The target was DifC, a bacterial regulator of fibril biogenesis: MRHVIFRVEKERYGLPLSAVREVVVPPERFTRVPRAPLAITGVMNLRGRVVTVVELRQLLSLPEGPTPPGRVVLLDRGRRDLGLLVTDVDGIEAVERVSTAPGKMTPAIRGVARLGGLGVTVLDPEGLDAAVVALFTHSK

The starting design was a 65-residue minibinder: SLKERLIELLERYREFLNPGEVEELFGNIDSFTEEEMRAQIAVLLFLFGSDAFRRYAEEERRRRR

Predicted structure:
């Protein structure tokens, strides 16, 4: 199955191509959402639609990296306007075998795969939606 | 008004949200610009309109009876 392959820092991630509407360059400035969870970068206007943008690094609790995010991956989840802020997008590749990720599985992670001998973490679109909900609902 | 709409959304879904964060939003609501209020409303509408939130809310209500 074809997947969009992208990176957070040097780590590779994949989403099914059918889950991705488009990839865009982020605006110079997102509209700030006051007191929002850290992972909520803000909102952007894309052709008249307001898109909620979440930084994938923060959503997955990954370490800060030196390379700033440079692309927004827009999810195609019907009427939902969700974008993932990522380091860069590498392209589209066929991903065949997704196996359980050793050590850490979250609702957002479907599993892991290999592409050209290198690992790719495959994300789950429904699990990403659930992770975003959790930002607002769980006690700290 | 935008402020009234934001208050209405927060009150409607308050039981599902982190209570400390709701209190902080109410405590600071008069300091938000109109643009920030629109952004906040947009994010809350996105959140509350999602299937993921609906499933969470149904499970939470079932757990509470």

The site had three parts. A target loop from Thr31 to Arg35 offered two arginines alongside the nonpolar Val33 and Pro34. A target helix presented Val133, Phe136 and Thr137. The target's strand residues Val43, Thr52 and Leu82, with nearby Arg80, completed the surface. All structures and binding outcomes described here came from computation, and none was measured.

Trial 1 changed binder Phe46 to Leu, and predicted binding was about the same. From helix 3, the ring had rested against target Thr52, Arg80, Asp81 and Leu82. Leucine kept all but Asp81, suggesting that an aromatic ring was not essential. The starting design was retained.

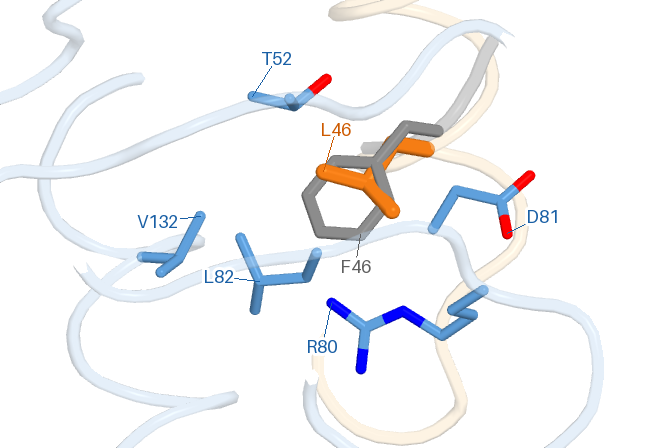
Binder Phe46 to Leu, with the old side chain gray, the new one orange, and target Thr52, Arg80, Asp81, Leu82 and Val132 blue. The close-ups each come from a single predicted structure, whose polar contacts are dashed; the text follows the consensus of the predictions, so the two can differ.

Trial 2 combined Pro19 to Ile, Glu36 to Asp and Tyr56 to Met in the binder, for a large predicted loss. Position 19 made no lasting contact either way. The shorter Asp36 lost the salt bridge to target Arg32, and Met56, in helix 4, kept target Thr137 but lost Val133. Either loss could have mattered.

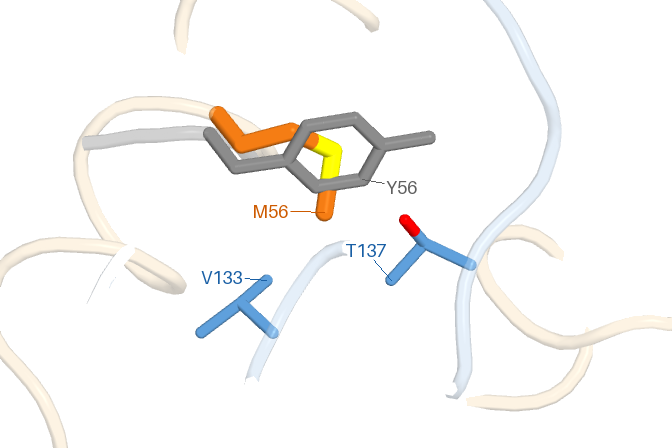
Binder Tyr56 to Met, with target Val133 and Thr137.

Trial 3 changed only Tyr56 to Gln, and the predicted effect was strongly negative. Tyrosine had lain against target Val133 and Thr137, whereas glutamine found no stable partner, and contacts shifted elsewhere too. A flexible polar side chain probably could not replace the ring's broad packing surface.

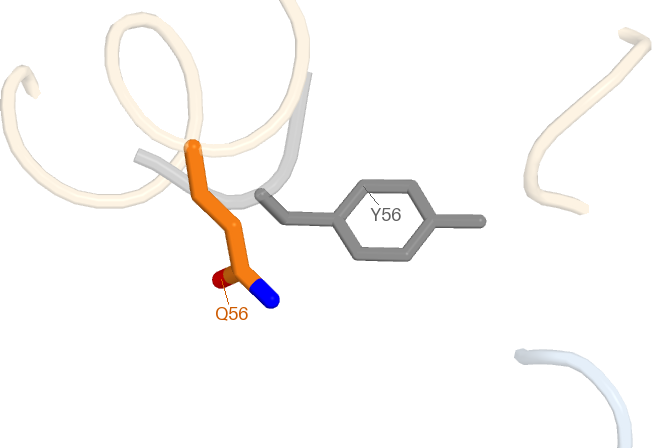
Binder Tyr56 to Gln, with the old binder laid onto the new pose.

In trial 4, Glu24 to Lys, Glu35 to Leu and Tyr56 to Arg in the binder made predicted binding much weaker. Lys24 put a positive charge beside target Arg35, where there had been a salt bridge. Leu35 gave up a hydrogen bond to target Thr31, and Arg56 hydrogen-bonded to target Thr137 but lost Val133. All three were plausible costs.

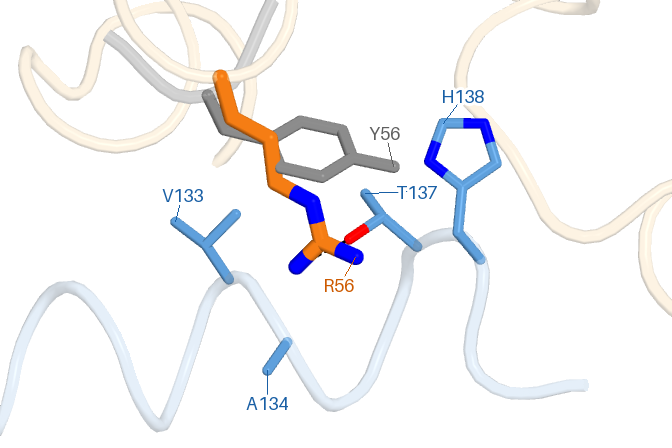
Binder Tyr56 to Arg, with target Val133, Ala134, Thr137 and His138.

Trial 5, Glu24 to Asp in binder helix 2, gave a predicted gain. The salt bridge to target Arg35 survived, and binder Asn28 now packed against that arginine. The shorter acid may have held it closer to the helix. This became the best design so far, and Asp24 was carried forward.

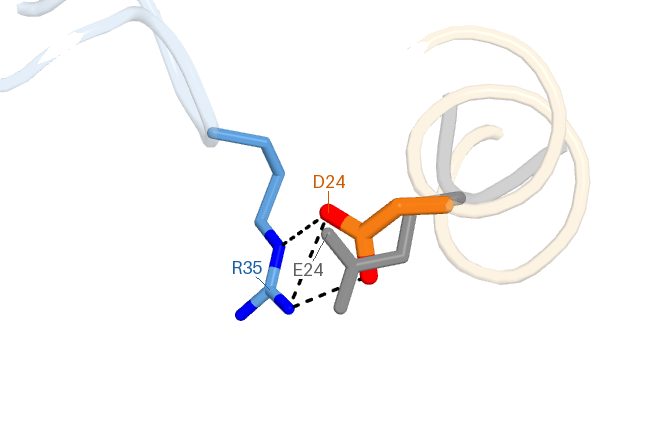
Binder Glu24 to Asp, with target Arg35.

Trial 6 brought together Phe16 to Lys, Leu25 to Phe and Leu45 to Trp, and the predicted loss was large. Binder Leu25 had leaned on target Arg35, while the other two only grazed the target. The new binder could not be placed reliably, so no contacts could explain the result.

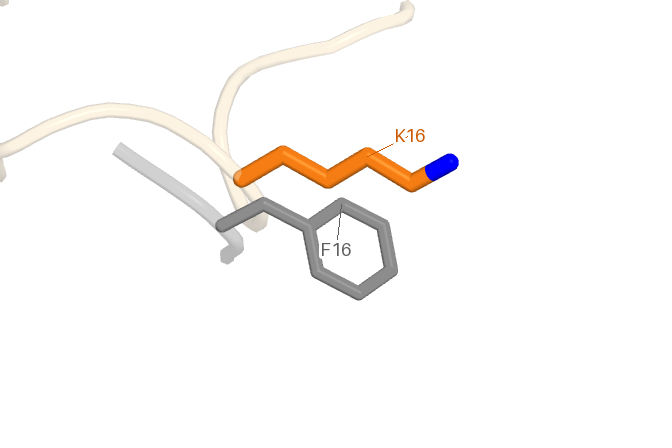
Binder Phe16 to Lys in close-up.

Trial 7, Leu45 to Phe in binder helix 3, had a neutral predicted effect. Both side chains only brushed target Arg80, so the ring apparently found little extra surface to cover. The replacement was not kept.

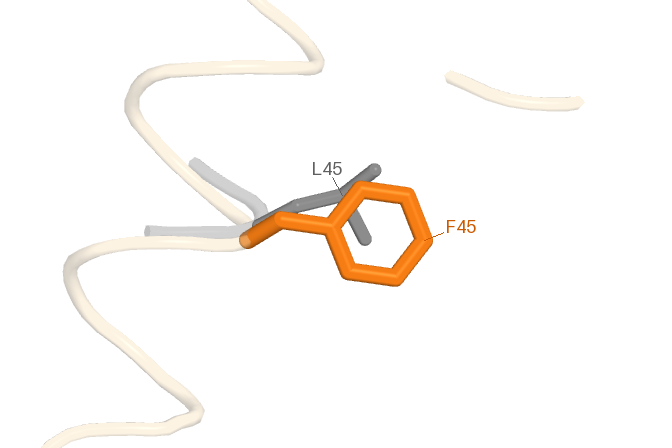
Binder Leu45 to Phe in close-up.

Trial 8 changed Asn28 to Asp in binder helix 2, leaving predicted binding essentially unchanged. Aspartate added a salt bridge to target Arg35, while binder Leu25 lost contact with it. With Asp24 already paired to that arginine, another acid may have had little to add. Asn28 stayed.

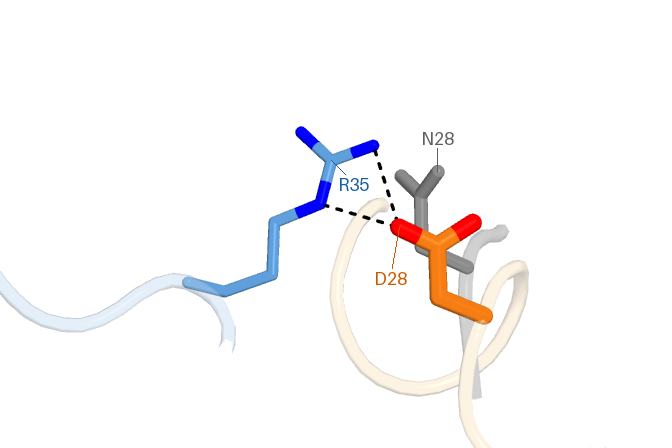
Binder Asn28 to Asp, with target Arg35.

Trial 9, Leu17 to Ile in a binder loop, produced a large predicted loss. Leucine had nestled against target Phe136, but isoleucine hardly reached it or His138. The two side chains are equal in size, so branching nearer the backbone probably spoiled the fit.

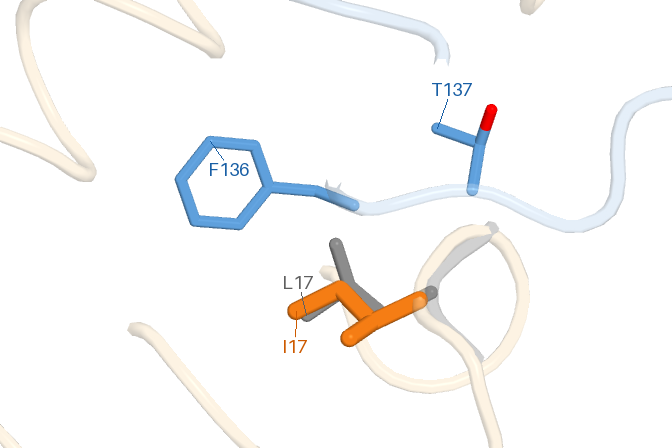
Binder Leu17 to Ile, with target Phe136 and Thr137.

Trial 10 changed binder Pro19 to Asn, Glu35 to Asn and Tyr56 to His, and the predicted effect was negative. Position 19 again had no consistent partner, and Asn35 lost the hydrogen bond to target Thr31. Histidine kept both target Val133 and Thr137. Its ring may explain why this loss was milder than in the earlier Tyr56 trials, though it was not tested alone.

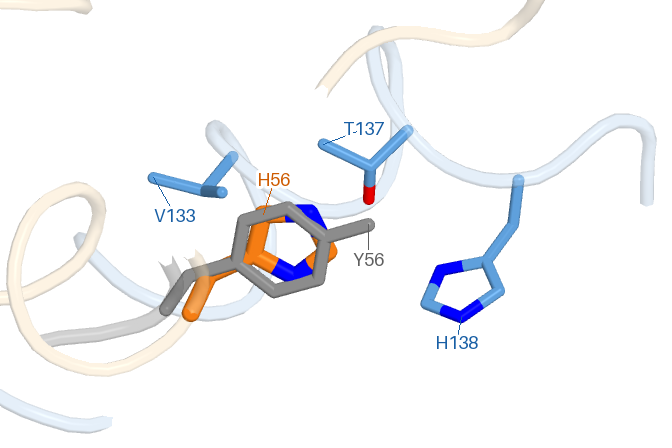
Binder Tyr56 to His, with target Val133, Thr137 and His138.

With Ala39 to Leu in trial 11, predicted binding was much weaker. This alanine in binder helix 3 had sat against target Thr31 and Val43, and with leucine no dependable bound arrangement emerged. The space was probably too tight for a larger side chain.

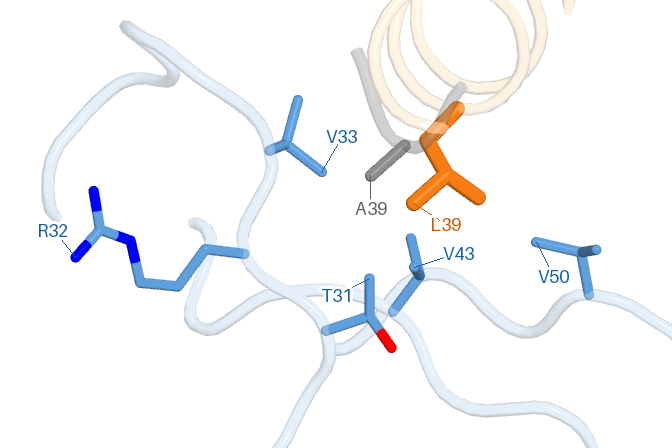
Binder Ala39 to Leu, with target Thr31, Arg32, Val33, Val43 and Val50.

Trial 12, Tyr56 to Leu, gave a large predicted loss. Like methionine, leucine reached target Thr137 but not Val133. Hydrophobic character alone therefore seemed insufficient at this binder position without the reach and flat face of a ring.

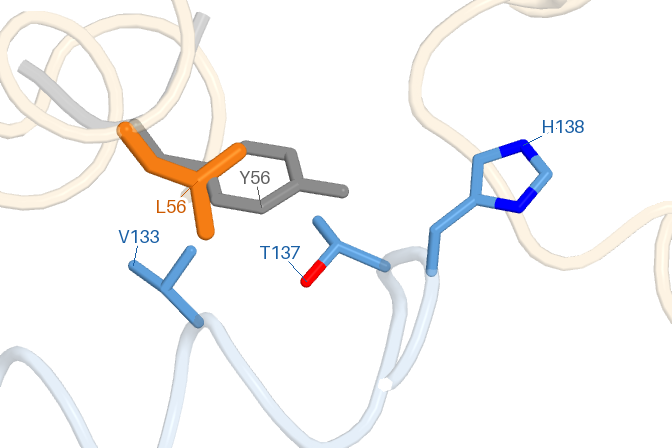
Binder Tyr56 to Leu, with target Val133, Thr137 and His138.

Trial 13 combined Leu17 to Ile, Leu45 to Glu and Tyr56 to Glu, with a strongly negative predicted effect. Binder Ile17 again slipped from target Phe136, and Glu45 made no lasting contact. Glu56 traded the ring's packing for a hydrogen bond to target His138. Since Ile17 alone had caused a large predicted loss, the cost of the two acids remained uncertain.

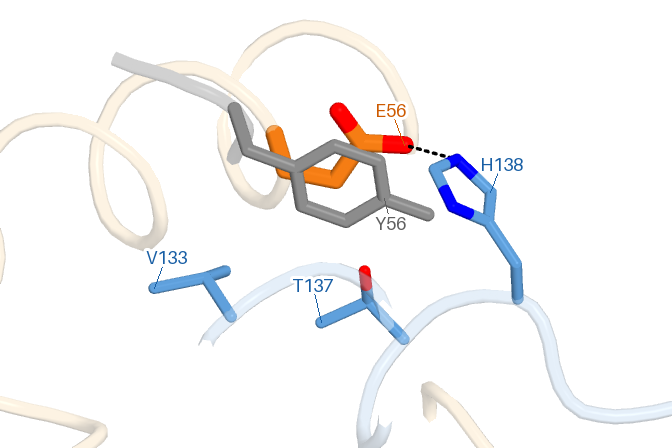
Binder Tyr56 to Glu, with target Val133, Thr137 and His138.

Trial 14 changed Phe46 to Met, and predicted binding was stronger. Methionine kept target Thr52 and Arg80 and exchanged Leu82 for Val132. Binder Ala42 also met target Val50, and binder Ser50 met target Arg80. A flexible, unbranched chain may have let helix 3 settle in a way that phenylalanine and leucine did not. Met46 joined Asp24 in the best design so far.

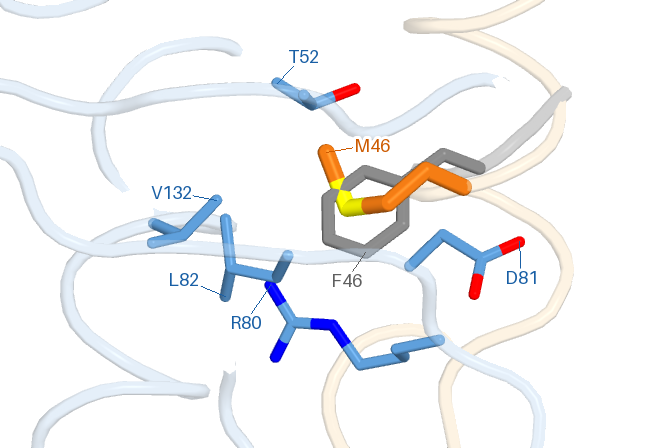
Binder Phe46 to Met, with target Thr52, Arg80, Asp81, Leu82 and Val132.

Trial 15, Phe16 to Tyr in binder helix 1, brought a large predicted loss. Both rings only skimmed the target near Thr137, so their own contacts did not explain it. Elsewhere, binder Tyr56 lost target Thr137 and binder Gln40 lost target Val33, hinting at a shift across the interface.

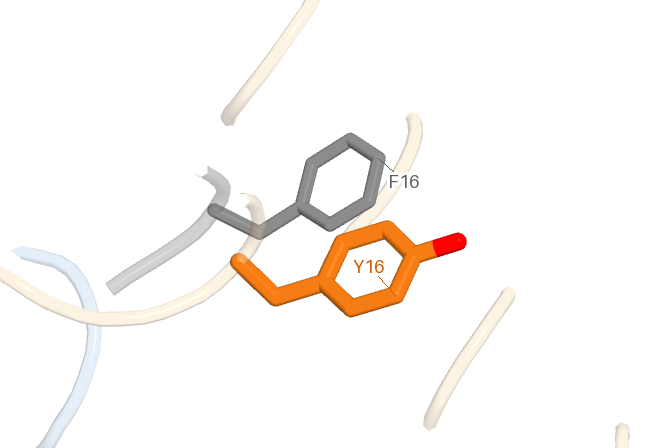
Binder Phe16 to Tyr in close-up.

In trial 16, Asn28 to Ala made no appreciable predicted difference. Alanine still touched target Arg35, suggesting that the binder did not need a polar group here. The replacement was not carried forward.

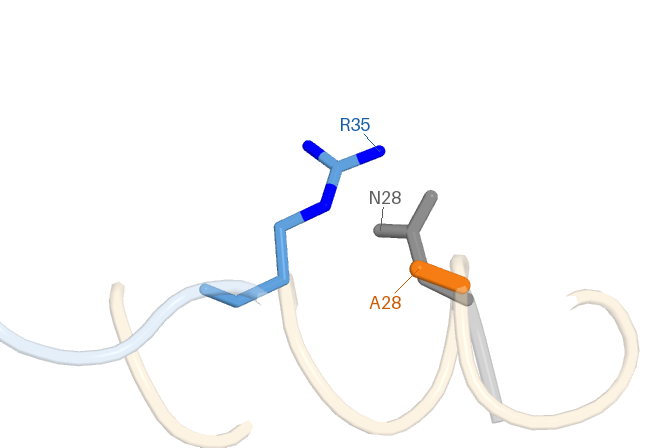
Binder Asn28 to Ala, with target Arg35.

Trial 17 changed Ala39 to Met, and predicted binding was far weaker. Methionine touched more of the target, adding Thr31 and Val33 to Val43. However, binder Glu35 lost its hydrogen bond to target Thr31, and binder Glu36 lost its salt bridge to target Arg32. The extra bulk probably wedged these pairs apart, consistent with the leucine result.

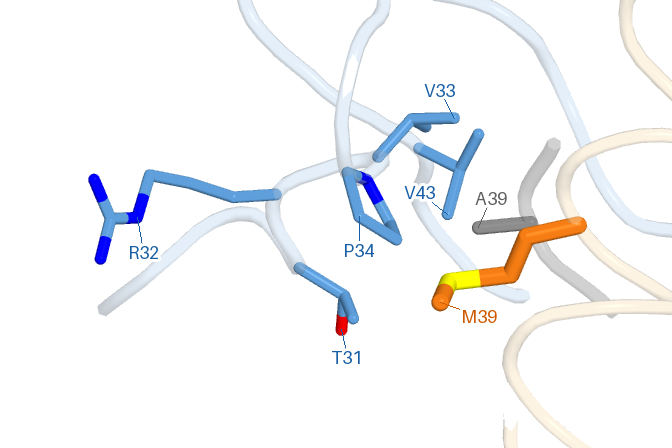
Binder Ala39 to Met, with target Thr31, Arg32, Val33, Pro34 and Val43.

Trial 18 combined Phe16 to Tyr, Glu21 to Leu and Leu44 to Tyr, for a predicted gain. Binder position 21, in helix 2, traded a salt bridge with target Lys140 for packing against target Phe136. Tyr44, in helix 3, reached the same ring, where leucine had made no regular contact. Tyr16 remained peripheral and had been a large predicted loss alone. Fuller burial of Phe136 was thus the likely benefit, although neither Leu21 nor Tyr44 was tested separately. All three replacements were kept.

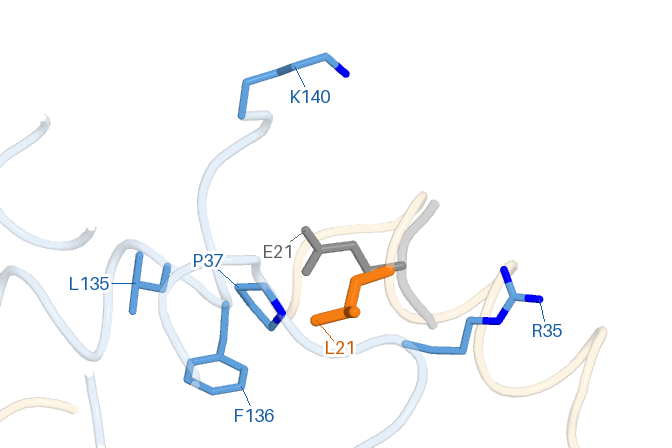
Binder Glu21 to Leu, with target Arg35, Pro37, Leu135, Phe136 and Lys140.

The best design overall carried Phe16 to Tyr, Glu21 to Leu, Glu24 to Asp, Leu44 to Tyr and Phe46 to Met. Its interface was modelled with confidence, and its predicted binding was far stronger than that of the starting design.

Its sequence was: SLKERLIELLERYREYLNPGLVEDLFGNIDSFTEEEMRAQIAVYLMLFGSDAFRRYAEEERRRRR

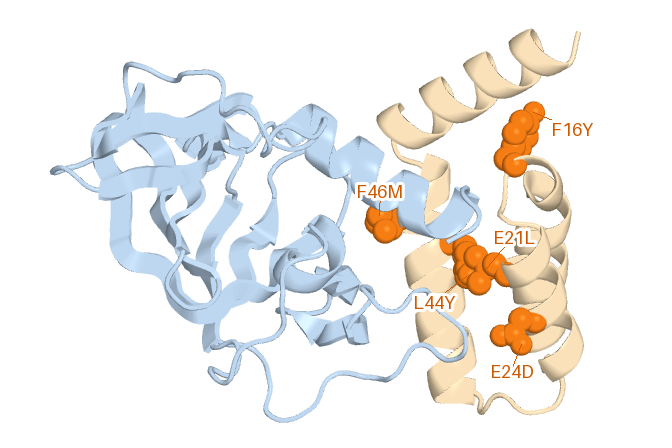
The final complex, with the target pale blue, the binder pale orange, and side chains that differ from the start as orange spheres.

Against the target helix, the predictions favored well-fitted nonpolar packing. Binder Leu21, Val43, Tyr44 and Leu47 surrounded target Phe136, and the ring of binder Tyr56 spanned target Val133 and Thr137. Facing the target's strands, they favored a flexible methionine at binder position 46 and a small alanine at 39. Along the target loop they favored acids, with binder Asp24 paired to target Arg35, binder Glu36 paired to target Arg32, and binder Glu35 beside target Thr31. Binder positions 28 and 45 tolerated the single replacements tried.

The predictions argued against adding bulk at binder position 39, replacing Tyr56, putting isoleucine at 17 or introducing Tyr16 on its own. Less certainly, because it was tried only in combination, they also argued against placing a positive charge beside target Arg35.